Side-chain preferences of a minibinder against a glutaredoxin domain

The surface covered by the binder surrounds the Cys-Pro-Tyr-Cys motif of a glutaredoxin domain-containing protein from Dictyostelia. It spans the start of a helix and several neighbouring loops, and mixes nonpolar side chains with charged ones. The binder is a miniprotein of 85 residues.

Target sequence: MDKVRALIRAHKLIIFSKTTCPYCIRVKNLFKQLGVNPFVFEIDVEGDSSIQPALYEISKSRTVPQVFINEKFIGGCDDTMSLNNKNQLVPLLKEAGLL

Starting binder sequence: GEELKGYDVIAFRRFRVRFKDRERDAYAYLFRERNGEYNIMIRFNDEDEPHGMIWLDEDEVEEAREEFEDVVREFLEKKKIEILR

Predicted starting complex, target first:
């Protein structure tokens, strides 16, 4: 089991992030405002050369942030904000037991 | 924008697009992170926040330059953002 898949399995809410990315900050702030604390993996600080290829294999996306809830890829910043604006994000968090 | 302060912008491309029923400019910037990885940031001219950040698999600047526009076009197409010119 590669490191990325292990991280996704171990954390009901995980954000793969880069510290240089304001979209990643916005997504982190959204979850905090909703009353949850995401696990954040900062690729540019803690990552090695295996992280981004493994993320691409799973999500088919080369963007950050990448948000996973209960092992399911939710999308990036725009996808997460859209789900919230449509009142679809909180139900996902409740199904995962985070709210 | 401010998010790229202190980084070397290696390439720049403007696209005219239709997104959320509006025509707008999408600005794409190729830059190198402190860890040496190449990334692309995309910002719309009429939004306060950048819209996407895309990493590249290439380690060398000339290969990153060569892929730049195609990677941006693929991203816009995947997000259903219509490229007008």
């Amino acid at each position: 089991m590669d490191k990325v898949r292990a991280l996704i399995r171990a954390h009901k809410l995980i954000i793969f992030s880069k510290t240089t990315c304001p979209y990643c900050i916005r997504v982190k702030n959204l979850f905090k405002q909703l009353g949850v604390n995401p696990f954040v993996f900062e690729i540019d600080v803690e990552g090695d050369s295996s992280i981004q290829p493994a993320l691409y294999e799973i999500s088919k996306s080369r963007t950050v942030p990448q948000v996973f809830i209960n092992e399911k890829f939710i999308g990036g910043c725009d996808d997460t904000m859209s789900l919230n604006n449509k009142n679809q994000l909180v139900p996902l968090l409740k199904e995962a037991g985070l709210l | 924008g401010e998010e790229l302060k202190g980084y070397d912008v290696i390439a720049f491309r403007r696209f005219r697009v239709r997104f959320k029923d509006r025509e707008r400019d999408a600005y794409a910037y190729l830059f190198r992170e402190r860890n040496g990885e190449y990334n692309i940031m995309i910002r719309f001219n009429d939004e306060d926040e950048p819209h996407g950040m895309i990493w590249l698999d290439e380690d060398e600047v000339e290969e990153a330059r060569e892929e730049f526009e195609d990677v941006v076009r693929e991203f816009l197409e995947k997000k259903k953002i219509e490229i007008l010119r």

All structures here are computed rather than measured, as is every judgement that a change strengthens, weakens or preserves binding. Each trial mutates the binder and is compared with the current lead, initially the starting design.

The first trial combines Glu33→Asp and Arg43→Leu, and the computed result is tighter binding. On the second strand, Asp33 keeps the salt bridge to target Lys18 while shedding a close approach to the like-charged target Asp44. On the third, Leu43 rests against target Tyr23, where arginine had no steady contact. Reduced repulsion and new nonpolar contact could both help, although binder Glu37 loses its bonds to target Lys18 and Gln52. Both mutations enter the current lead.

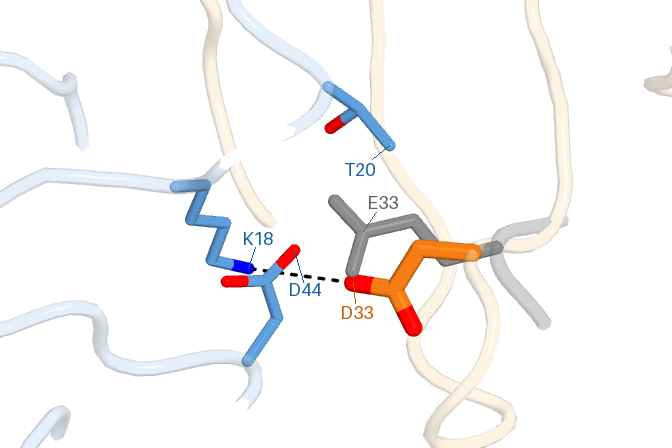
Glu33→Asp near target Lys18, Thr20 and Asp44, with the old side chain gray, the new one orange and target residues blue. These views use one predicted model apiece and draw its polar contacts as dashes; a bond that most other predictions lack is treated as absent in the text.

With Met53→Glu, predicted affinity trails that of the current lead by a wide margin. This loop methionine lies against target Lys18, Cys21 and Val64, and its backbone hydrogen-bonds to that of Val64. The variant cannot be placed reliably on the target. Burying a carboxylate among largely nonpolar groups is probably too costly, even with a lysine nearby. Met53 stays.

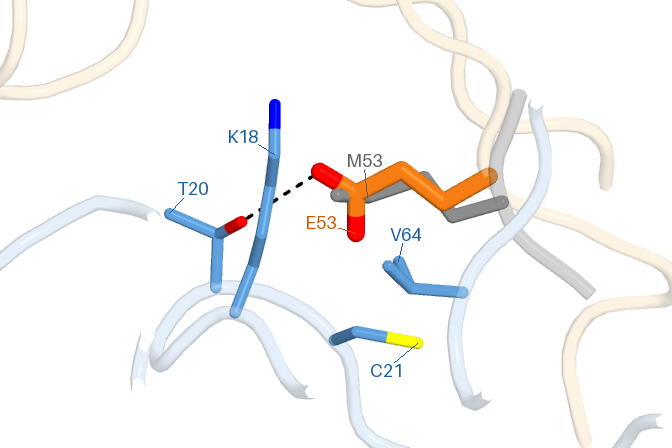
Met53→Glu with target Lys18, Thr20, Cys21 and Val64.

The modelled outcome of Met41→Leu with His51→Phe is a gain in binding. Leu41, on the third strand, preserves the contact with target Pro22. Loop residue Phe51 still meets target Tyr23 but gives up the histidine's contact with target Cys77 and hydrogen bond to target Arg26. Nonpolar side chains may suit these target rings, but the contacts do not explain the gain or apportion it. Both mutations are carried forward.

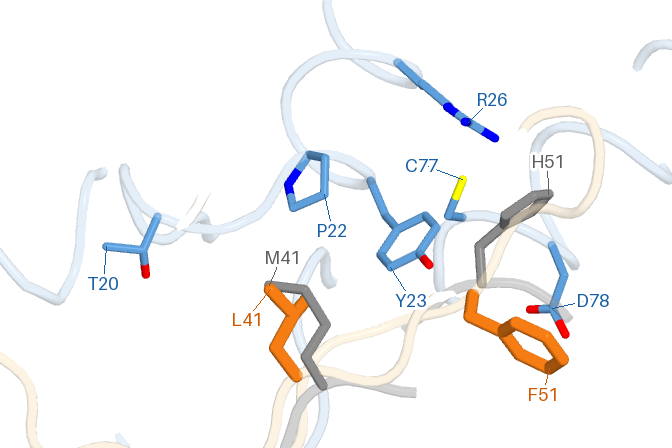
Met41→Leu and His51→Phe among target Pro22, Tyr23, Arg26 and Cys77.

For Leu4→Phe with Arg85→Gln, the prediction is that binding holds steady. Loop residue Leu4 only grazes target Thr20, and phenylalanine finds no lasting partner, while the C-terminal position engages the target in neither form. Both sites appear peripheral, and neither mutation is kept.

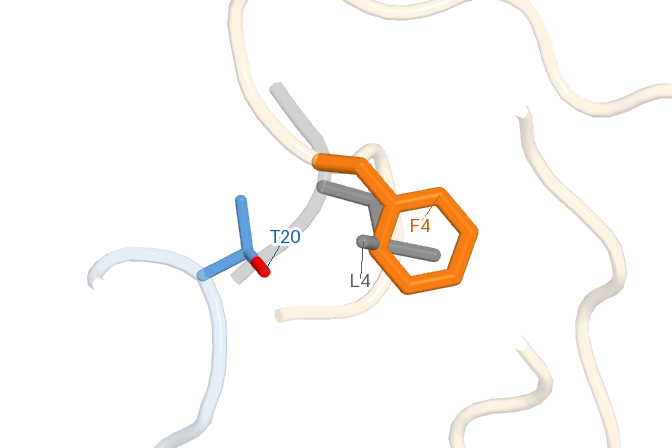
Leu4→Phe beside target Thr20.

If Leu41→Pro is applied, binding is expected to fall steeply. The leucine leans on target Pro22, whereas the variant has no dependable bound arrangement. Proline lacks an amide hydrogen and fits poorly within a strand, so it may distort the sheet as well as remove that contact. Leu41 remains.

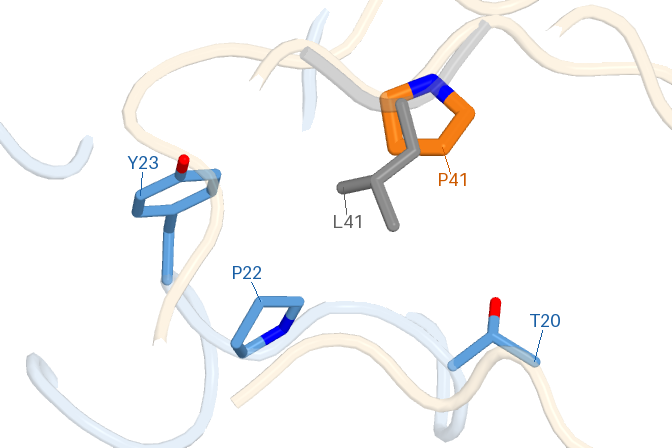
Leu41→Pro laid onto the earlier design's pose, with target Thr20, Pro22 and Tyr23.

The pair Phe44→Leu and Asp57→Tyr is computed to destabilize binding. Strand position 44 of the binder merely brushes target Tyr23 with either side chain. Loop residue Asp57, however, forms a salt bridge with target Arg62, which tyrosine trades for glancing contacts with target Gln52, Tyr56 and Arg62. The lost charge pair is the likelier cause, and the current lead stands.

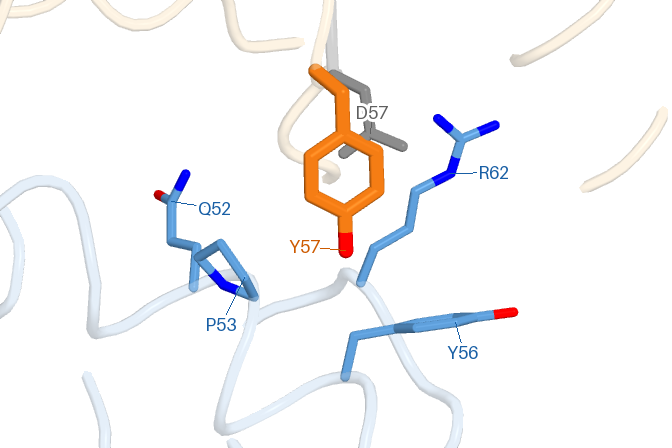
Asp57→Tyr near target Gln52, Pro53, Tyr56 and Arg62.

Calculation for Phe31→Leu with Phe51→Tyr gives much weaker binding. On the second strand, Phe31 reaches target Thr20 and the smaller leucine does not, while Tyr51 continues to touch target Tyr23. The bridge from binder Asp33 to target Lys18 also disappears. This edge of the interface may loosen without the ring at 31, although the added hydroxyl at 51 could contribute. The pair is discarded.

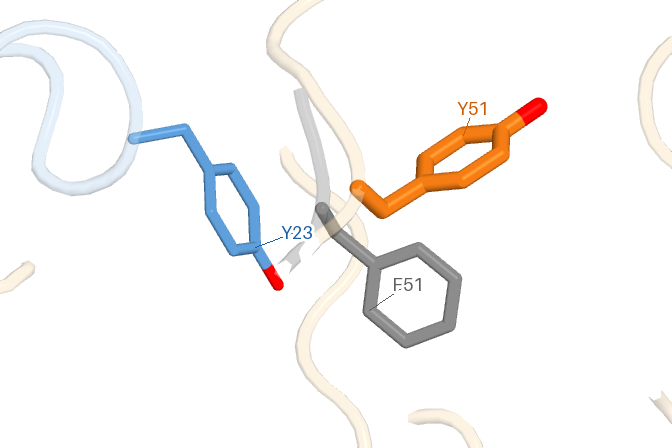
Phe51→Tyr beside target Tyr23.

With Arg34→Lys and Ile42→Leu, modelled affinity falls far short of the current lead's. Loop residue Arg34 lightly touches target Thr19, Asp44 and Val45, and the backbone of Ile42 hydrogen-bonds to target Tyr23. Neither replacement holds a contact, and binder Leu41 leaves target Pro22. Losing the strand-favoring, β-branched isoleucine may shift the backbone, but the two effects are inseparable. Neither mutation is adopted.

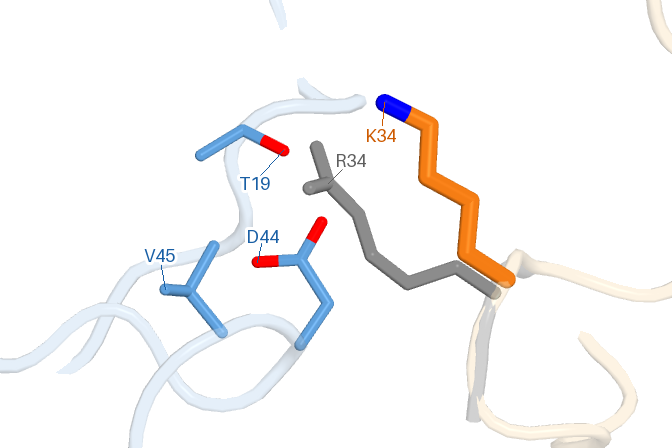
Arg34→Lys near target Thr19, Asp44 and Val45.

The predicted outcome of Phe51→Val is no real change in binding. The ring's contact with target Tyr23 gives way to a hydrogen bond from the valine backbone, and binder Pro50 moves from target Asp78 toward Tyr23 and Arg26. The loop seems able to compensate, so an aromatic side chain appears dispensable here. The current lead keeps Phe51.

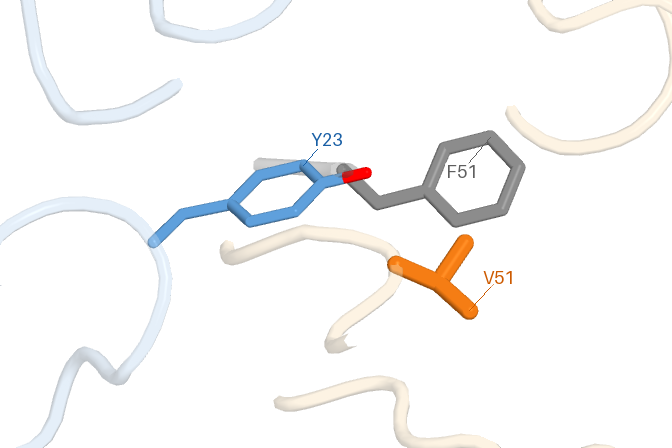
Phe51→Val beside target Tyr23.

For Leu41→Ser with Asp57→Lys, computed binding deteriorates sharply. The small, polar serine loses the leucine's contact with target Pro22. Lysine cannot maintain the salt bridge to target Arg62 and brings a like charge near it. Either change could be damaging, and both are set aside.

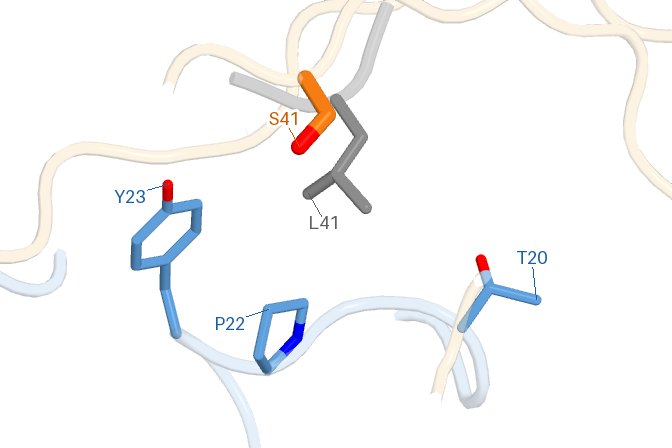
Leu41→Ser near target Thr20, Pro22 and Tyr23.

If Asn39→Leu and Leu41→Tyr are introduced on the third strand, predicted binding drops substantially. Leucine cannot reproduce the hydrogen bond from Asn39 to target Lys18. Tyr41 touches both target Pro22 and Tyr23, yet binder Phe31 and Asp33 part from target Thr20 and Lys18, respectively. The lysine may miss its polar partners, or the larger ring may displace the sheet. The current lead is retained.

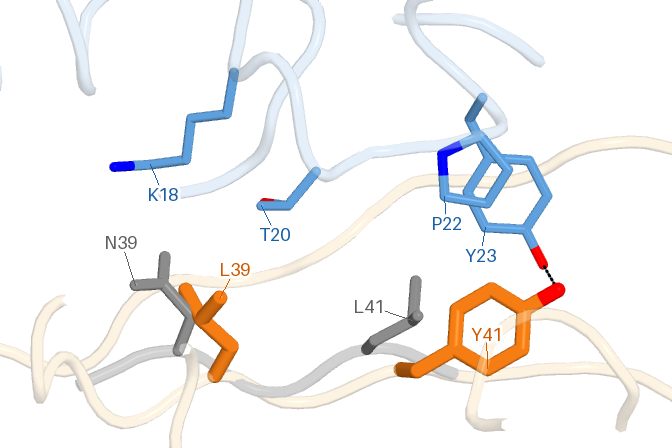
Asn39→Leu and Leu41→Tyr with target Lys18, Thr20, Pro22 and Tyr23.

Glu49→Lys is modelled as strongly destabilizing for binding. This loop glutamate hydrogen-bonds to target Arg26 through its backbone, and the variant yields no trustworthy complex. A backbone bond could in principle survive the substitution, so repulsion between lysine and arginine is a plausible, though unproven, explanation. Glu49 stays.

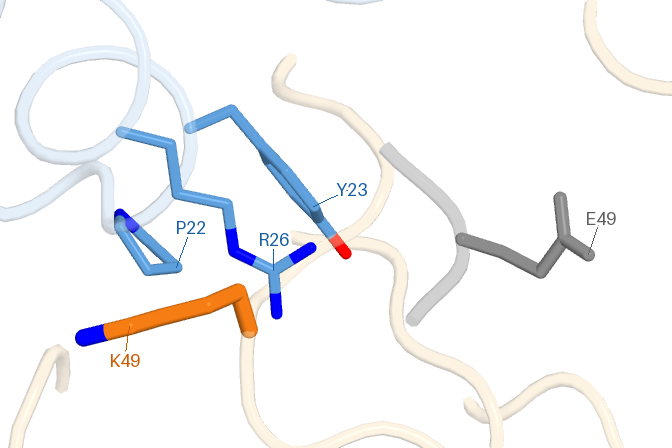
Glu49→Lys laid onto the earlier design's pose, with target Pro22, Tyr23 and Arg26.

The computed result for Phe51→Tyr with Asp57→Tyr is weaker binding. Tyr51 retains the contact with target Tyr23, while Tyr57 settles against target Pro53 at the expense of the bridge to target Arg62. Both variants carrying Tyr57 thus lose that bridge and fare worse. The milder loss here also suggests that Phe31→Leu contributed to the earlier steep decline with Tyr51. Neither tyrosine is kept.

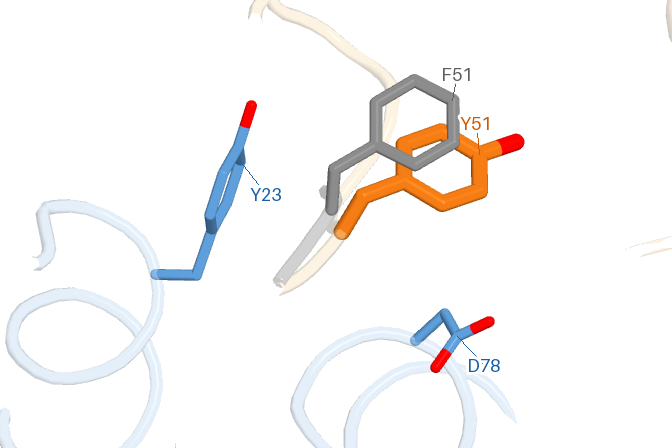
Phe51→Tyr with target Tyr23 and Asp78.

The affinity predicted for Tyr7→Gln with Trp55→Thr lies far below that of the current lead. Loop residue Tyr7 rests on target Thr20. Trp55, on the fourth strand, spreads across target Gln52, Leu55, Arg62, Thr63 and Val64, and pairs with the Arg62 backbone. No convincing placement emerges for the variant. Threonine cannot cover the same area as an indole, making it the likelier culprit, though it is not tested alone. Both aromatics remain.

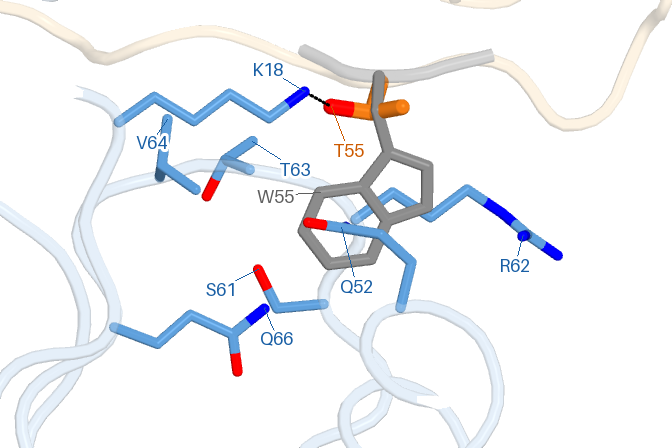
Trp55→Thr among target Gln52, Arg62, Thr63 and Val64.

The expected outcome of Leu43→Phe with Gly52→Leu is a large loss of binding. Leu43 sits against target Tyr23, and loop residue Gly52 lightly contacts target Tyr23 and Val64. The variant's position on the target is too uncertain to read contacts from. Both mutations add bulk around the same tyrosine, so crowding is plausible, as is the loss of glycine's backbone freedom. The pair is dropped.

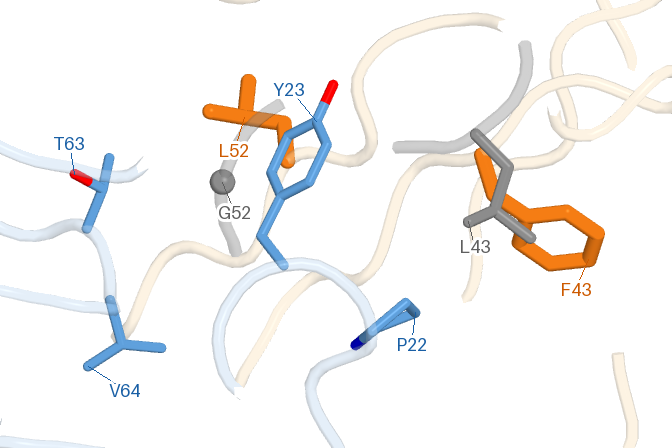
Leu43→Phe and Gly52→Leu near target Pro22, Tyr23, Thr63 and Val64.

For Asn35→Arg with Lys79→Leu, modelled binding stays level. Loop residue Arg35 keeps the contact with target Asp44 and hydrogen-bonds to the target backbone at Gly47 instead of Ile43. In the binder's helix, Leu79 forfeits a salt bridge to target Asp78, while binder Glu60 gains one to target Arg62. These exchanges may offset one another, and the current lead is unchanged.

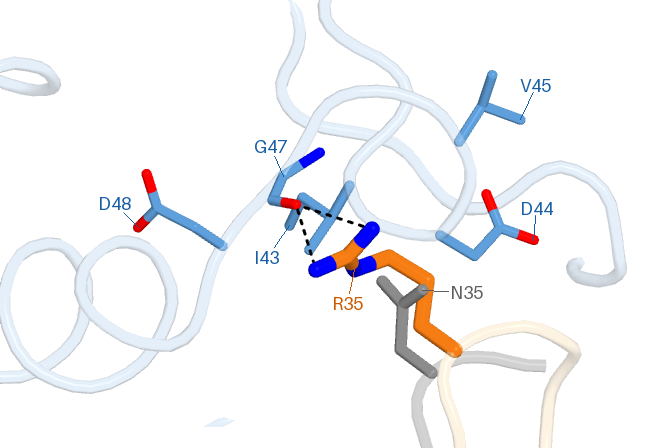
Asn35→Arg near target Ile43, Asp44 and Gly47.

If Pro50→Val and Met53→Tyr are applied, computed binding goes down markedly. Position 50 moves from target Cys77 and Asp78 to Pro22 and Tyr23. Tyr53 keeps the methionine's partners and adds a hydrogen bond to target Thr20, but binder Phe31, Leu41 and Ile42 lose their hold on the target. A bulkier ring or a less constrained loop may push the sheet away, outweighing the local gain. Neither mutation is retained.

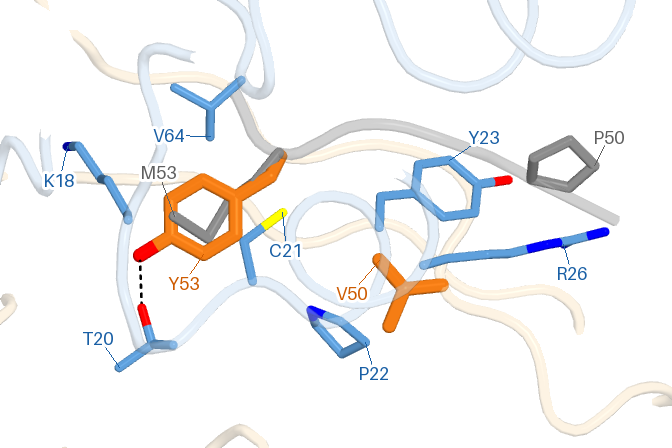
Pro50→Val and Met53→Tyr with target Thr20, Cys21, Pro22, Tyr23 and Val64.

Asp57→Glu is predicted to stabilize binding. Glutamate preserves the salt bridge to target Arg62 and also lies against that residue, while binder Glu37 regains its hydrogen bond to target Gln52. The extra methylene probably gives the carboxylate a more comfortable reach. This mutation, the only one in the trial, joins the current lead.

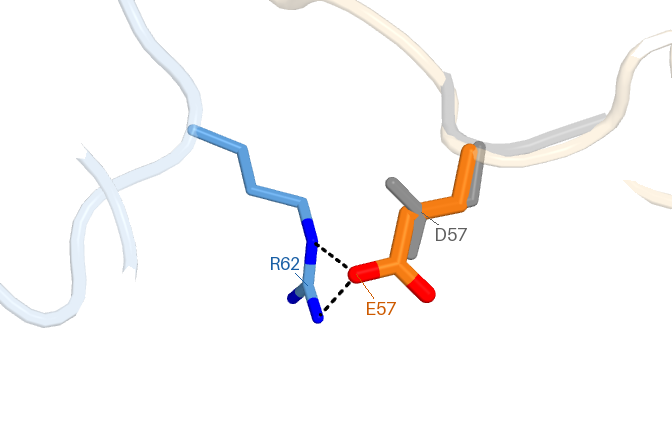
Asp57→Glu beside target Arg62.

Calculation for Asp8→Asn gives essentially unaltered binding. Neither side chain at this loop position has a steady contact with the target, so the charge appears to matter little. The mutation is not adopted.

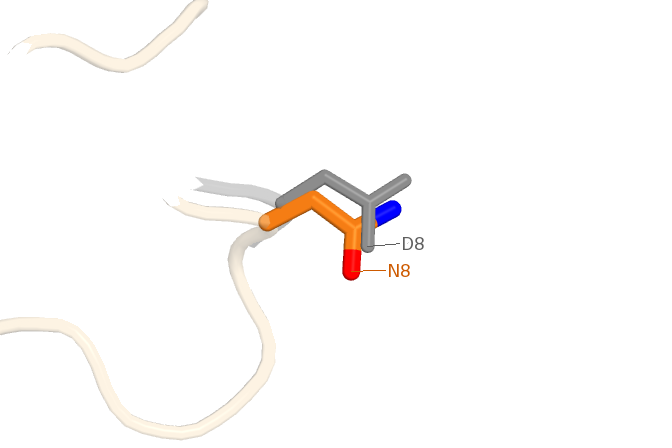
Asp8→Asn, with no target residue close enough to be drawn.

The best design overall carries Glu33→Asp, Met41→Leu, Arg43→Leu, His51→Phe and Asp57→Glu. It is predicted to bind far better than the starting design, with a confidently modelled interface.

Final binder sequence: GEELKGYDVIAFRRFRVRFKDRERDAYAYLFRDRNGEYNILILFNDEDEPFGMIWLEEDEVEEAREEFEDVVREFLEKKKIEILR

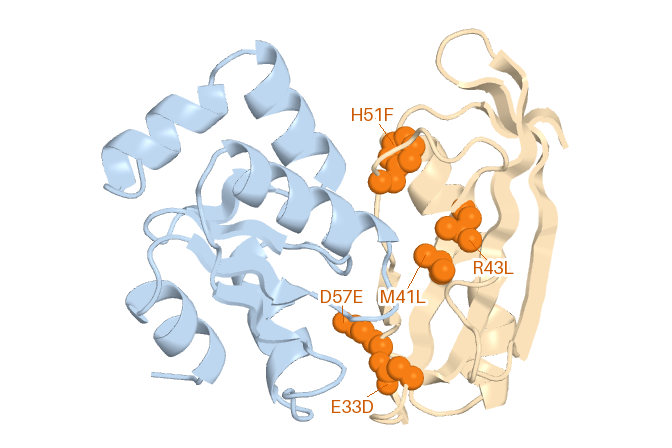
The final complex, with the target pale blue, the binder pale orange and side chains that differ from the start as orange spheres.

The predictions favor a binder with a nonpolar centre, in which Met53 meets target Cys21 and Val64 and Trp55 covers the patch around target Leu55 and Arg62 to Val64, both secured by backbone hydrogen bonds. Near target Pro22 and Tyr23, they favor leucines at 41 and 43, with Ile42 and Gly52 preserved, and near target Thr20 the rings of Tyr7 and Phe31. Many of these preferences rest on paired mutations and remain tentative. Position 51 accepts either phenylalanine or valine.

Around that centre, the models favor complementary polar groups: Asp33 and Asn39 for target Lys18, and an acid at 57 for target Arg62, with glutamate preferred over aspartate. They argue against an acid at 53, lysine at 49 near target Arg26, proline at 41, and added bulk that gains a local contact while dislodging others.